# An antibody Fv against a winged helix-turn-helix protein

The binder covered a mixed surface on a winged helix-turn-helix domain-containing protein from Thermoplasmata. Helices presented tryptophan, isoleucine and leucine side chains, while the neighbouring strands and loops carried both acidic and basic groups.

Target: MDVSRMFGESAGKVWNYLMERGPSSERKLRRKTKLEEREFFGAVGWLAREDKIAKERNIYMIGKTNLTWEIGSRAGKVWKALSIWGELSEDELSNLLDMERREVLSALGWLAREDKVEFVNNRWRLKEIIE

Starting Fv: VH: QVQLVQSGAEVKKPGSSVKVSCKASGGISRRNSFNWVRQAPGQGLEWMGGINIYEGVTNYAQKFQGRVTITADKSTSTAYMELSSLRSEDTAVYYCARKTSSGSNGNYAMGVWGQGTTVTVSS VL: QSVLTQPPSASGTPGQRVTISCSGSSSNIGNLWVNWYQQLPGTAPKLLIYDNNKRPSGVPDRFSGSKSGTSASLAISGLQSEDEADYYCAALDLSLGERVFGGGIKLTVL

Co-folded model of the target and the binder:
Amino acid sequence: MDVSRMFGESAGKVWNYLMERGPSSERKLRRKTKLEEREFFGAVGWLAREDKIAKERNIYMIGKTNLTWEIGSRAGKVWKALSIWGELSEDELSNLLDMERREVLSALGWLAREDKVEFVNNRWRLKEIIE
Amino acid sequence: QVQLVQSGAEVKKPGSSVKVSCKASGGISRRNSFNWVRQAPGQGLEWMGGINIYEGVTNYAQKFQGRVTITADKSTSTAYMELSSLRSEDTAVYYCARKTSSGSNGNYAMGVWGQGTTVTVSS
Amino acid sequence: QSVLTQPPSASGTPGQRVTISCSGSSSNIGNLWVNWYQQLPGTAPKLLIYDNNKRPSGVPDRFSGSKSGTSASLAISGLQSEDEADYYCAALDLSLGERVFGGGIKLTVL
């Protein structure tokens, strides 16, 4: 499955639920959208890059994001690791960068929205530059 | 396939610096980095650091942090390694290496190696 | 000292199967993939095995790799005189954030 389906479609589900039902907890969102951990936290990162989601404590809501510093800076660290080491799994990124898996996933969702990464054989890598 | 061609042998005095070049014959890739690996006489391989030429991102082994500087010229597909404050134990063959550009041969595997550059440090 | 530990030497006779070992930790071999390099005298290293057990194009199938826990092995079946070389295991070490090599093992073909 490509990155747009993995995170982009999941982002749509999270956003639509919040539009219809208002602010919601992570647990409620995951249950109601039926998203697994990868899909959910990737979707959060994707929506944060689009400036469409905010979080207060454990409650997510529609709005200008307050997650840019947190997720964006982590995305930079993930990008640098992929630039140096090539292909890395989510667990390898988590261990190398001393980041929780959910933080890695949101960083990847952010990078995926920027069209910078791809997922092949259970590993993440930078997309080649098309010239 | 891609070839890595390194600059010629160097003889240096303690305390000086050396700069070794490594030119690739193929294209560069956002997903690849050039690596510098050295081998002292009769000793094993030791990774010094690397650079992704396209992204301009560097990483250094802790042992060499502060003494090694790795740079690149994207327009000529050339990486450089400069080692300062040379000591006699820096006498070694210095290799550049990277992944093949035509596909993946695994994480952090180095399938393409330069011929090596001998650096001798003696007073 | 080497993060990855290899015995300093091994030997075998033509036609034998020889196994070369590499010992690491959970910060490298235990959680990451192992590569192997062959270095003939006076030459640059050559990638022999990547991703634990995969062979690059041009490497004979008599070379095989495996890993178990925090250790890895390179097996050479049908040993030939041209297999006399130094062999290095290598991995990424997560704790160091560095590429690491074993100390190397000199294989002698008797």

All structures and binding outcomes here were computed, and none came from an assay. Numbering is sequential along each chain, not by an antibody scheme. Binder residues are marked heavy or light, and all others belong to the target. Each trial was compared with the reference, the best design up to that point.

## The light chain at Leu96

In trial 1, the binder with light L94S was expected to bind more avidly than the starting design, and it became the reference. Serine in this CDR-L3 position rested against Leu96, as leucine had. Meanwhile, light Asn31 reached Asn95, and light Trp33 gained packing and a hydrogen bond with Glu92. The smaller side chain may have let CDR-L1 settle closer to the helix.

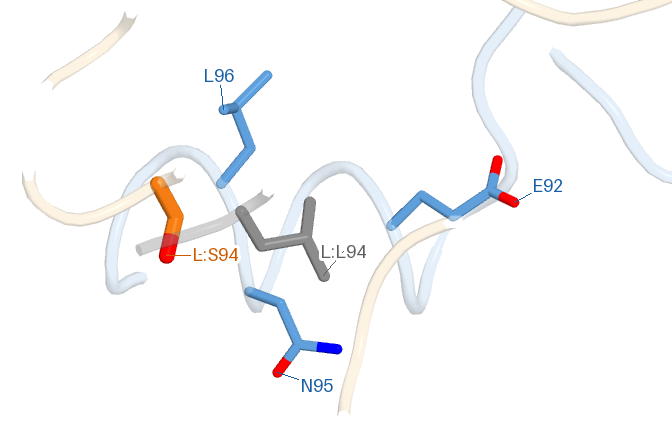
Light L94S is shown near Glu92, Asn95 and Leu96, with the old side chain gray, the new one orange and target residues blue. Throughout, dashed lines are the polar contacts of just the one model drawn; the text follows the consensus of the predictions, so the two can differ.

## Around Ile84, Trp85 and Arg123

Trial 2 introduced heavy G106S into CDR-H3, with no appreciable shift in predicted binding. Neither glycine nor serine held a steady contact with the target, and the reference stood.

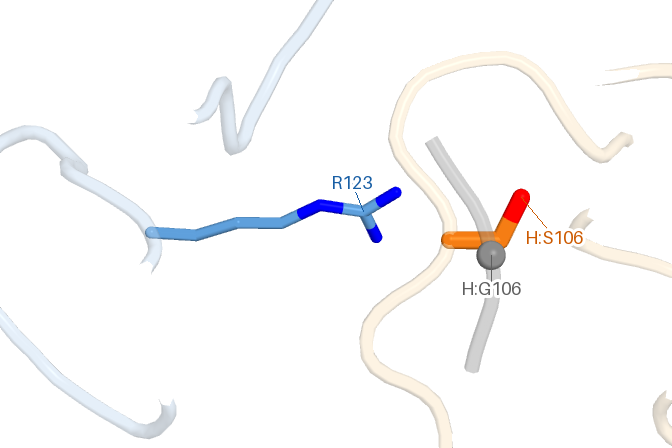
Heavy G106S is shown with target Arg123.

Following heavy S33A + light R99L in trial 3, the binder was predicted to bind more strongly. Heavy Ala33 in CDR-H1 packed against Ile84, whose backbone serine had hydrogen-bonded. Light Leu99 in CDR-L3 lay against Trp85, as arginine had, and heavy Asn107 lost contact with Arg123. Nonpolar side chains plausibly suited this hydrophobic patch, although neither substitution was tested alone. Both joined light L94S in the reference.

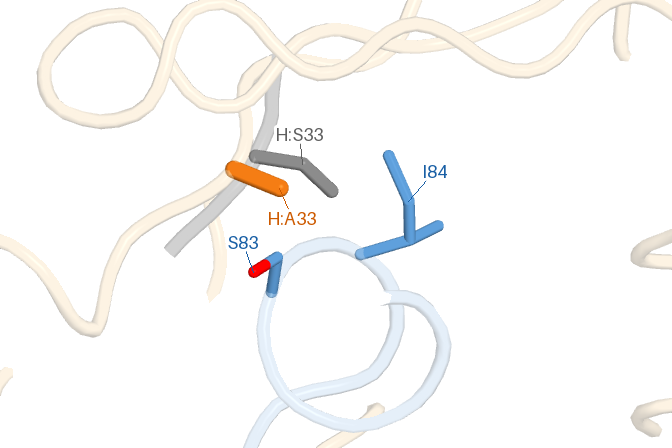
Heavy S33A is shown with target Ser83 and Ile84.

## The C-terminal loop and the helical face

The heavy R30S + light N31L variant of trial 4 was modelled as likely to bind less tightly than the reference. In CDR-H1, heavy Ser30 gave up arginine's packing on Leu126 and its hydrogen bond to the Lys127 backbone, bonding instead to the Ile129 backbone. Light Leu31 stayed on Asn95 and added a hydrogen bond through its own backbone. The decline could not be assigned to either substitution.

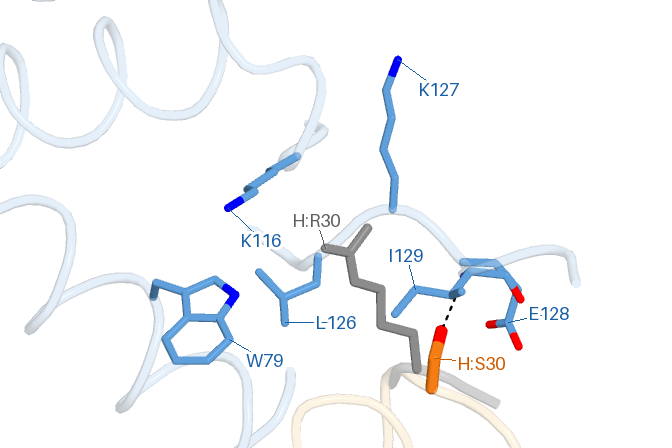
Heavy R30S is shown with target Leu126, Lys127, Glu128 and Ile129.

For trial 5, heavy N59M + light L32D, the prediction was a setback. Heavy Met59 in CDR-H2 extended asparagine's contact with Ile84 to Lys80 and Trp85. In CDR-L1, however, light Asp32 put a negative charge beside Glu92, where leucine had packed, and light Ser94 shifted from Leu96 to Asn95. Repulsion may have outweighed the added packing.

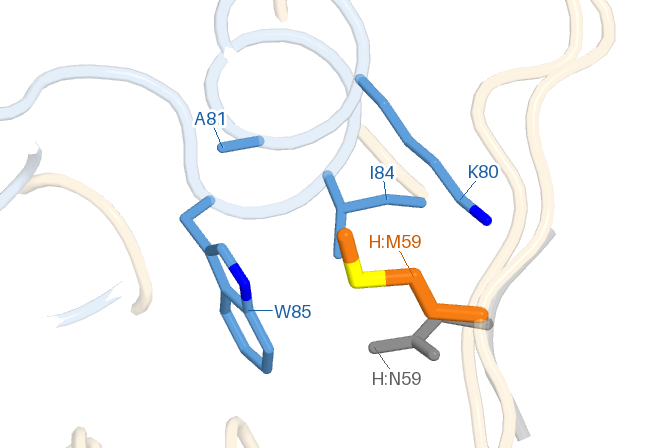
Heavy N59M is shown with target Lys80, Ile84 and Trp85.

## CDR-H3 and the Glu87 loop

In trial 6, calculations indicated that heavy Y108E was roughly neutral toward complex formation. Tyrosine had only grazed Trp85, and glutamate merely brushed Trp85 and Gly86, so probably neither contributed much. Heavy Asn107 lost its hydrogen bond to the Glu87 backbone at no evident cost. The reference was kept.

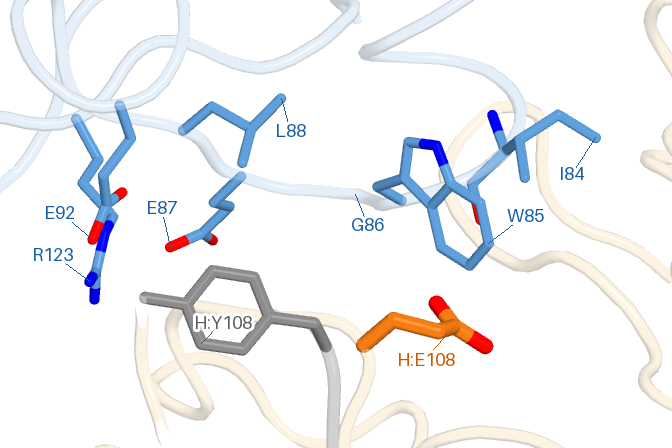
Heavy Y108E is shown with target Trp85, Gly86, Glu87 and Glu92.

Trial 7 placed heavy G106S on the current reference, and this binder was expected to bind less avidly. Serine skimmed Trp85, Glu87 and Arg123, where glycine had no lasting contact. Heavy Asn107 moved its hydrogen bonding from the Glu87 backbone to those of Ile84 and Trp85, and the heavy Arg30 backbone lost its bond to Glu128. The contrast with trial 2 suggested that the cost of replacing a flexible glycine depended on the surrounding sequence.

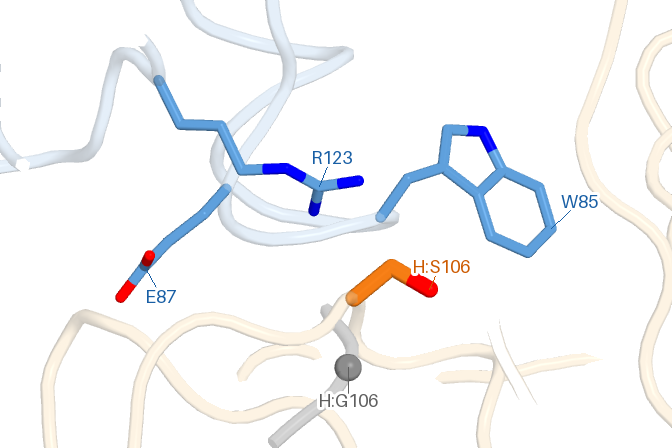
Heavy G106S is shown with target Trp85, Glu87 and Arg123, the old binder overlaid on the new pose.

## Ser83, Asn95 and the C-terminal loop

Trial 8 introduced heavy N52V + light N31T, and predicted binding declined. Heavy Asn52 in CDR-H2 had packed on Ser83 and hydrogen-bonded its backbone, whereas valine, lacking a polar group, scarcely reached it. Light Thr31 preserved the Asn95 contact. Elsewhere, heavy Arg31 lost its salt bridge to Glu118. The missing polar contacts were a plausible cause, though the pair was not separated.

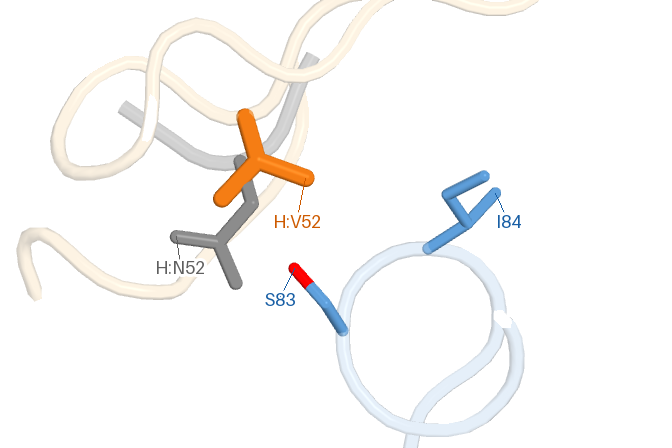
Heavy N52V is shown with target Ser83 and Ile84.

Following heavy R30W + light L92M in trial 9, modelled binding was far weaker. Heavy Trp30 only grazed Ile129, forfeiting arginine's contacts from Leu126 to Ile129, and heavy Ala33 came off Ile84. Light Met92 in CDR-L3 retained leucine's contacts with Trp85 and Leu96. A poorly fitting indole was the more visible explanation, but a cost from methionine could not be excluded.

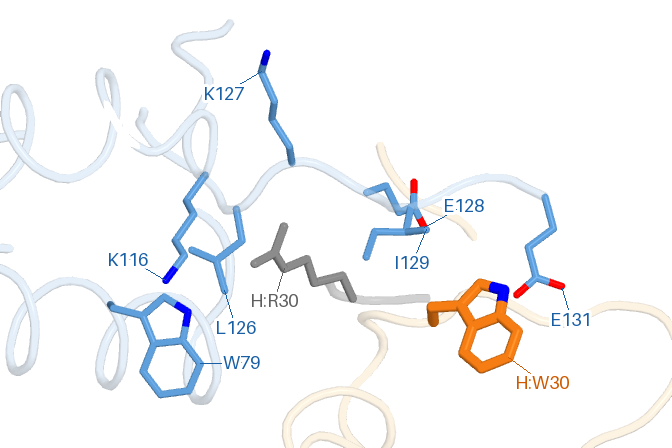
Heavy R30W is shown with target Leu126, Lys127, Glu128 and Ile129.

The heavy E55N + light N31A variant of trial 10 was computed to bind about as tightly as the reference and was not adopted. Heavy Asn55 in CDR-H2 stayed against Trp79, exchanging contact with Leu126 for a hydrogen bond to Ser83. Light Ala31 still touched Asn95 and bonded to it through its own backbone. These small exchanges may have balanced out.

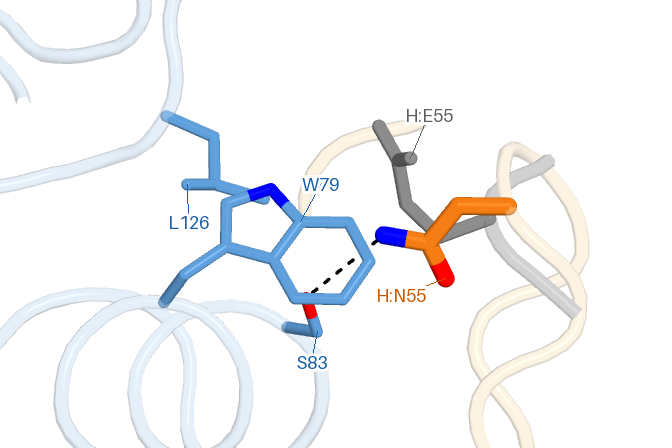
Heavy E55N is shown with target Trp79, Ser83 and Leu126.

## From Trp85 to Glu92

Trial 11, heavy N107Q + light L99I, amounted to a predicted setback. The longer heavy Gln107 reached Leu88 and hydrogen-bonded Glu92, but gave up asparagine's bond to the Glu87 backbone. Light Ile99 met Trp85 as leucine had. The contacts did not clearly explain the decline.

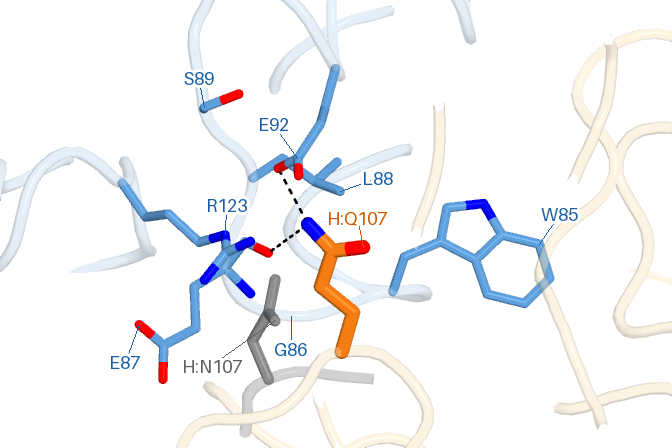
Heavy N107Q is shown with target Glu87, Leu88 and Glu92.

## CDR-H1 at Glu118 and Glu128

In trial 12, calculations indicated that heavy S29Y strongly disfavored complex formation. Serine had hydrogen-bonded Glu128, which tyrosine hardly touched. Heavy Arg30 also lost its packing on Leu126 and Ile129, and heavy Arg31 moved onto those residues, abandoning its Glu118 salt bridge. The large ring appeared to have displaced the loop.

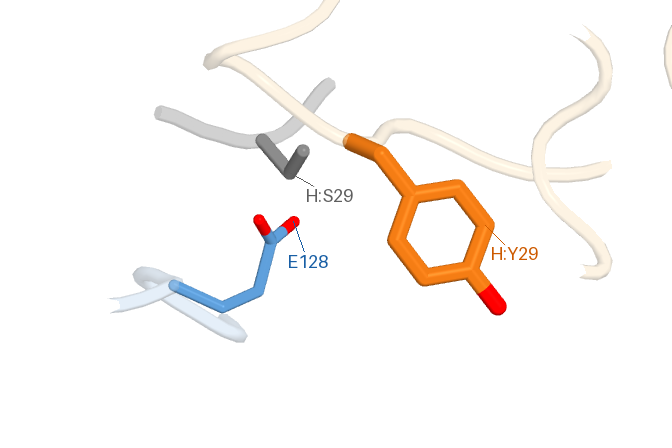
Heavy S29Y is shown with target Glu128.

The binder with heavy R31E, in trial 13, was expected to bind far less avidly. Arginine had bridged Glu118 and Glu128 and bonded to the Leu126 backbone, despite lying near Arg125. Glutamate lost all these interactions and sat near the like charge of Glu87. Heavy Ser29 and heavy Arg30 also lost their bonds to Glu128, suggesting that charge reversal had unseated CDR-H1.

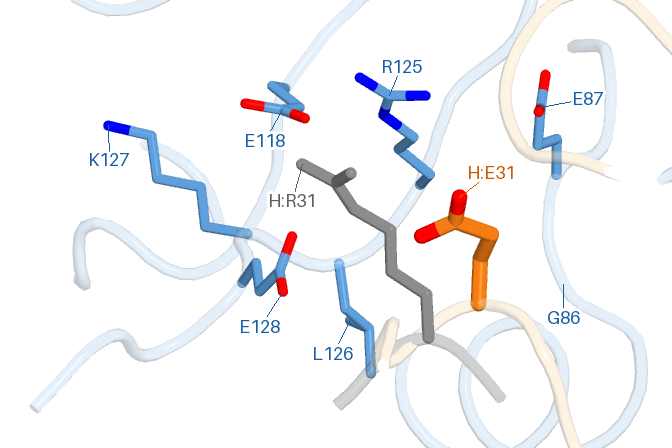
Heavy R31E is shown with target Glu87, Glu118, Arg125 and Glu128.

Introducing heavy S29M in trial 14 gave a decline in predicted binding. Methionine could not replace serine's hydrogen bond to Glu128, and heavy Arg30 again left Leu126 and Ile129. The Glu118 salt bridge survived, perhaps explaining why flexible methionine cost less than tyrosine.

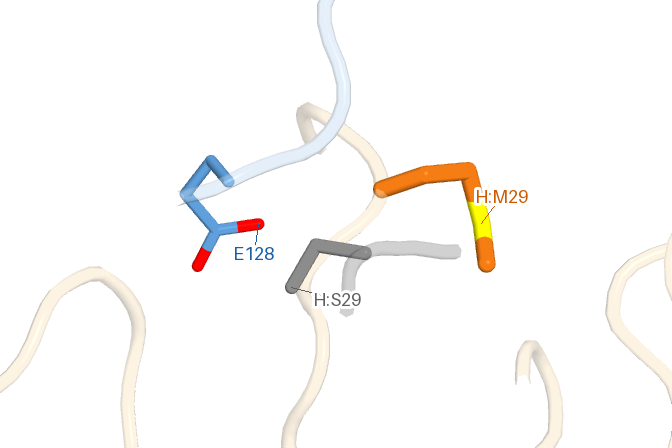
Heavy S29M is shown with target Glu128.

## CDR-L3 between Trp85 and Leu96

Following light L92E in trial 15, the binder was predicted to bind far more weakly. Glutamate still lay against Trp85 and Leu96, though the heavy Arg30 backbone lost its bond to Glu128. The likely penalty was stripping water from a carboxylate between two hydrophobic side chains, where leucine had fitted readily.

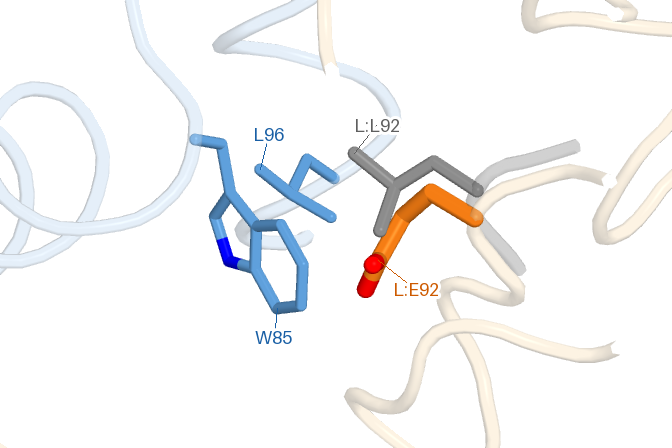
Light L92E is shown with target Trp85 and Leu96.

## The heavy-chain loops across the site

Taken alone in trial 16, heavy R30Y was modelled as likely to bind less tightly. Tyrosine preserved packing on Leu126 and Ile129 but not the hydrogen bonds with Lys127 and Glu128, and heavy Arg31 lost its bond to the Leu126 backbone. New contacts elsewhere, with Glu131 and Glu87, apparently did not compensate for the weakened hydrogen bonding.

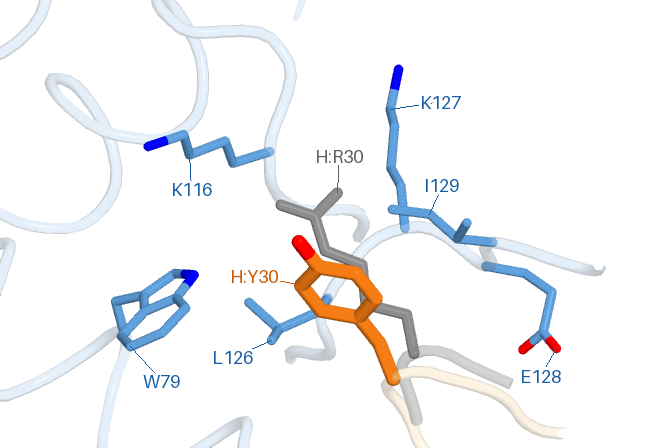
Heavy R30Y is shown with target Leu126, Lys127, Glu128 and Ile129.

For trial 17, heavy R30S + heavy Y108R, the prediction was an improvement, and both entered the reference. Heavy Ser30 touched Ile129 and bonded to its backbone, relinquishing arginine's other contacts. Where tyrosine had only brushed Trp85, heavy Arg108 formed a salt bridge with Glu92 and took over the Glu87 backbone bond from heavy Asn107. It also packed against Arg123 despite their like charges. Since heavy R30S had been part of a losing pair, heavy Arg108 was a plausible contributor, but no variant isolated it.

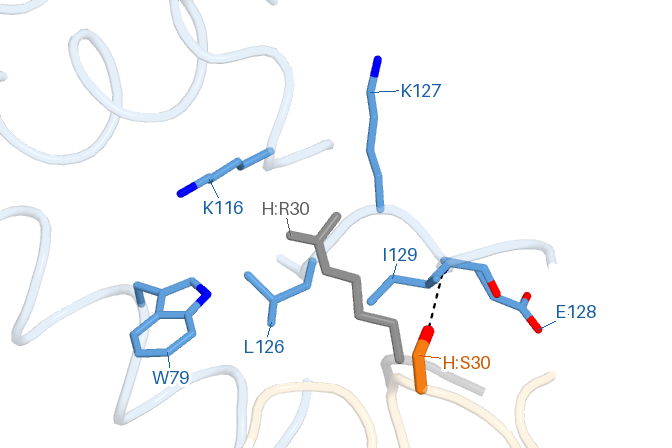
Heavy R30S is shown with target Leu126, Lys127, Glu128 and Ile129.

## The whole interface

The best design combined heavy R30S + S33A + Y108R with light L94S + R99L. It was predicted to bind far better than the start, with a confidently modelled interface.

Final Fv: VH: QVQLVQSGAEVKKPGSSVKVSCKASGGISSRNAFNWVRQAPGQGLEWMGGINIYEGVTNYAQKFQGRVTITADKSTSTAYMELSSLRSEDTAVYYCARKTSSGSNGNRAMGVWGQGTTVTVSS VL: QSVLTQPPSASGTPGQRVTISCSGSSSNIGNLWVNWYQQLPGTAPKLLIYDNNKRPSGVPDRFSGSKSGTSASLAISGLQSEDEADYYCAALDSSLGELVFGGGIKLTVL

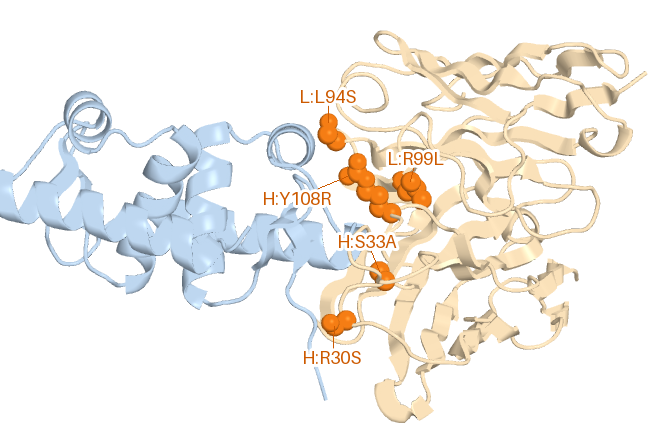
The final complex is shown with the target pale blue, the binder pale orange and side chains that differ from the start as orange spheres.

The predictions favored a nonpolar centre over Ile84, Trp85 and Leu96, supplied by heavy Ala33, heavy Trp47, heavy Val57, light Leu92 and light Leu99, with the small light Ser94 alongside. Around it they favored positive charges facing the target's glutamates: heavy Arg31 at Glu118 and Glu128 and, as part of a pair, heavy Arg108 at Glu92. Short hydrogen-bonding side chains suited heavy positions 29 and 52, while heavy position 30 accommodated arginine or, together with heavy Arg108, serine.

The predictions argued most clearly against glutamate at heavy 31 or light 92 and against bulk at heavy 29. They also disfavored aromatic rings at heavy 30 and, in the later background, serine in place of heavy Gly106. On paired evidence only, they discouraged an acid at light 32, beside target Glu92.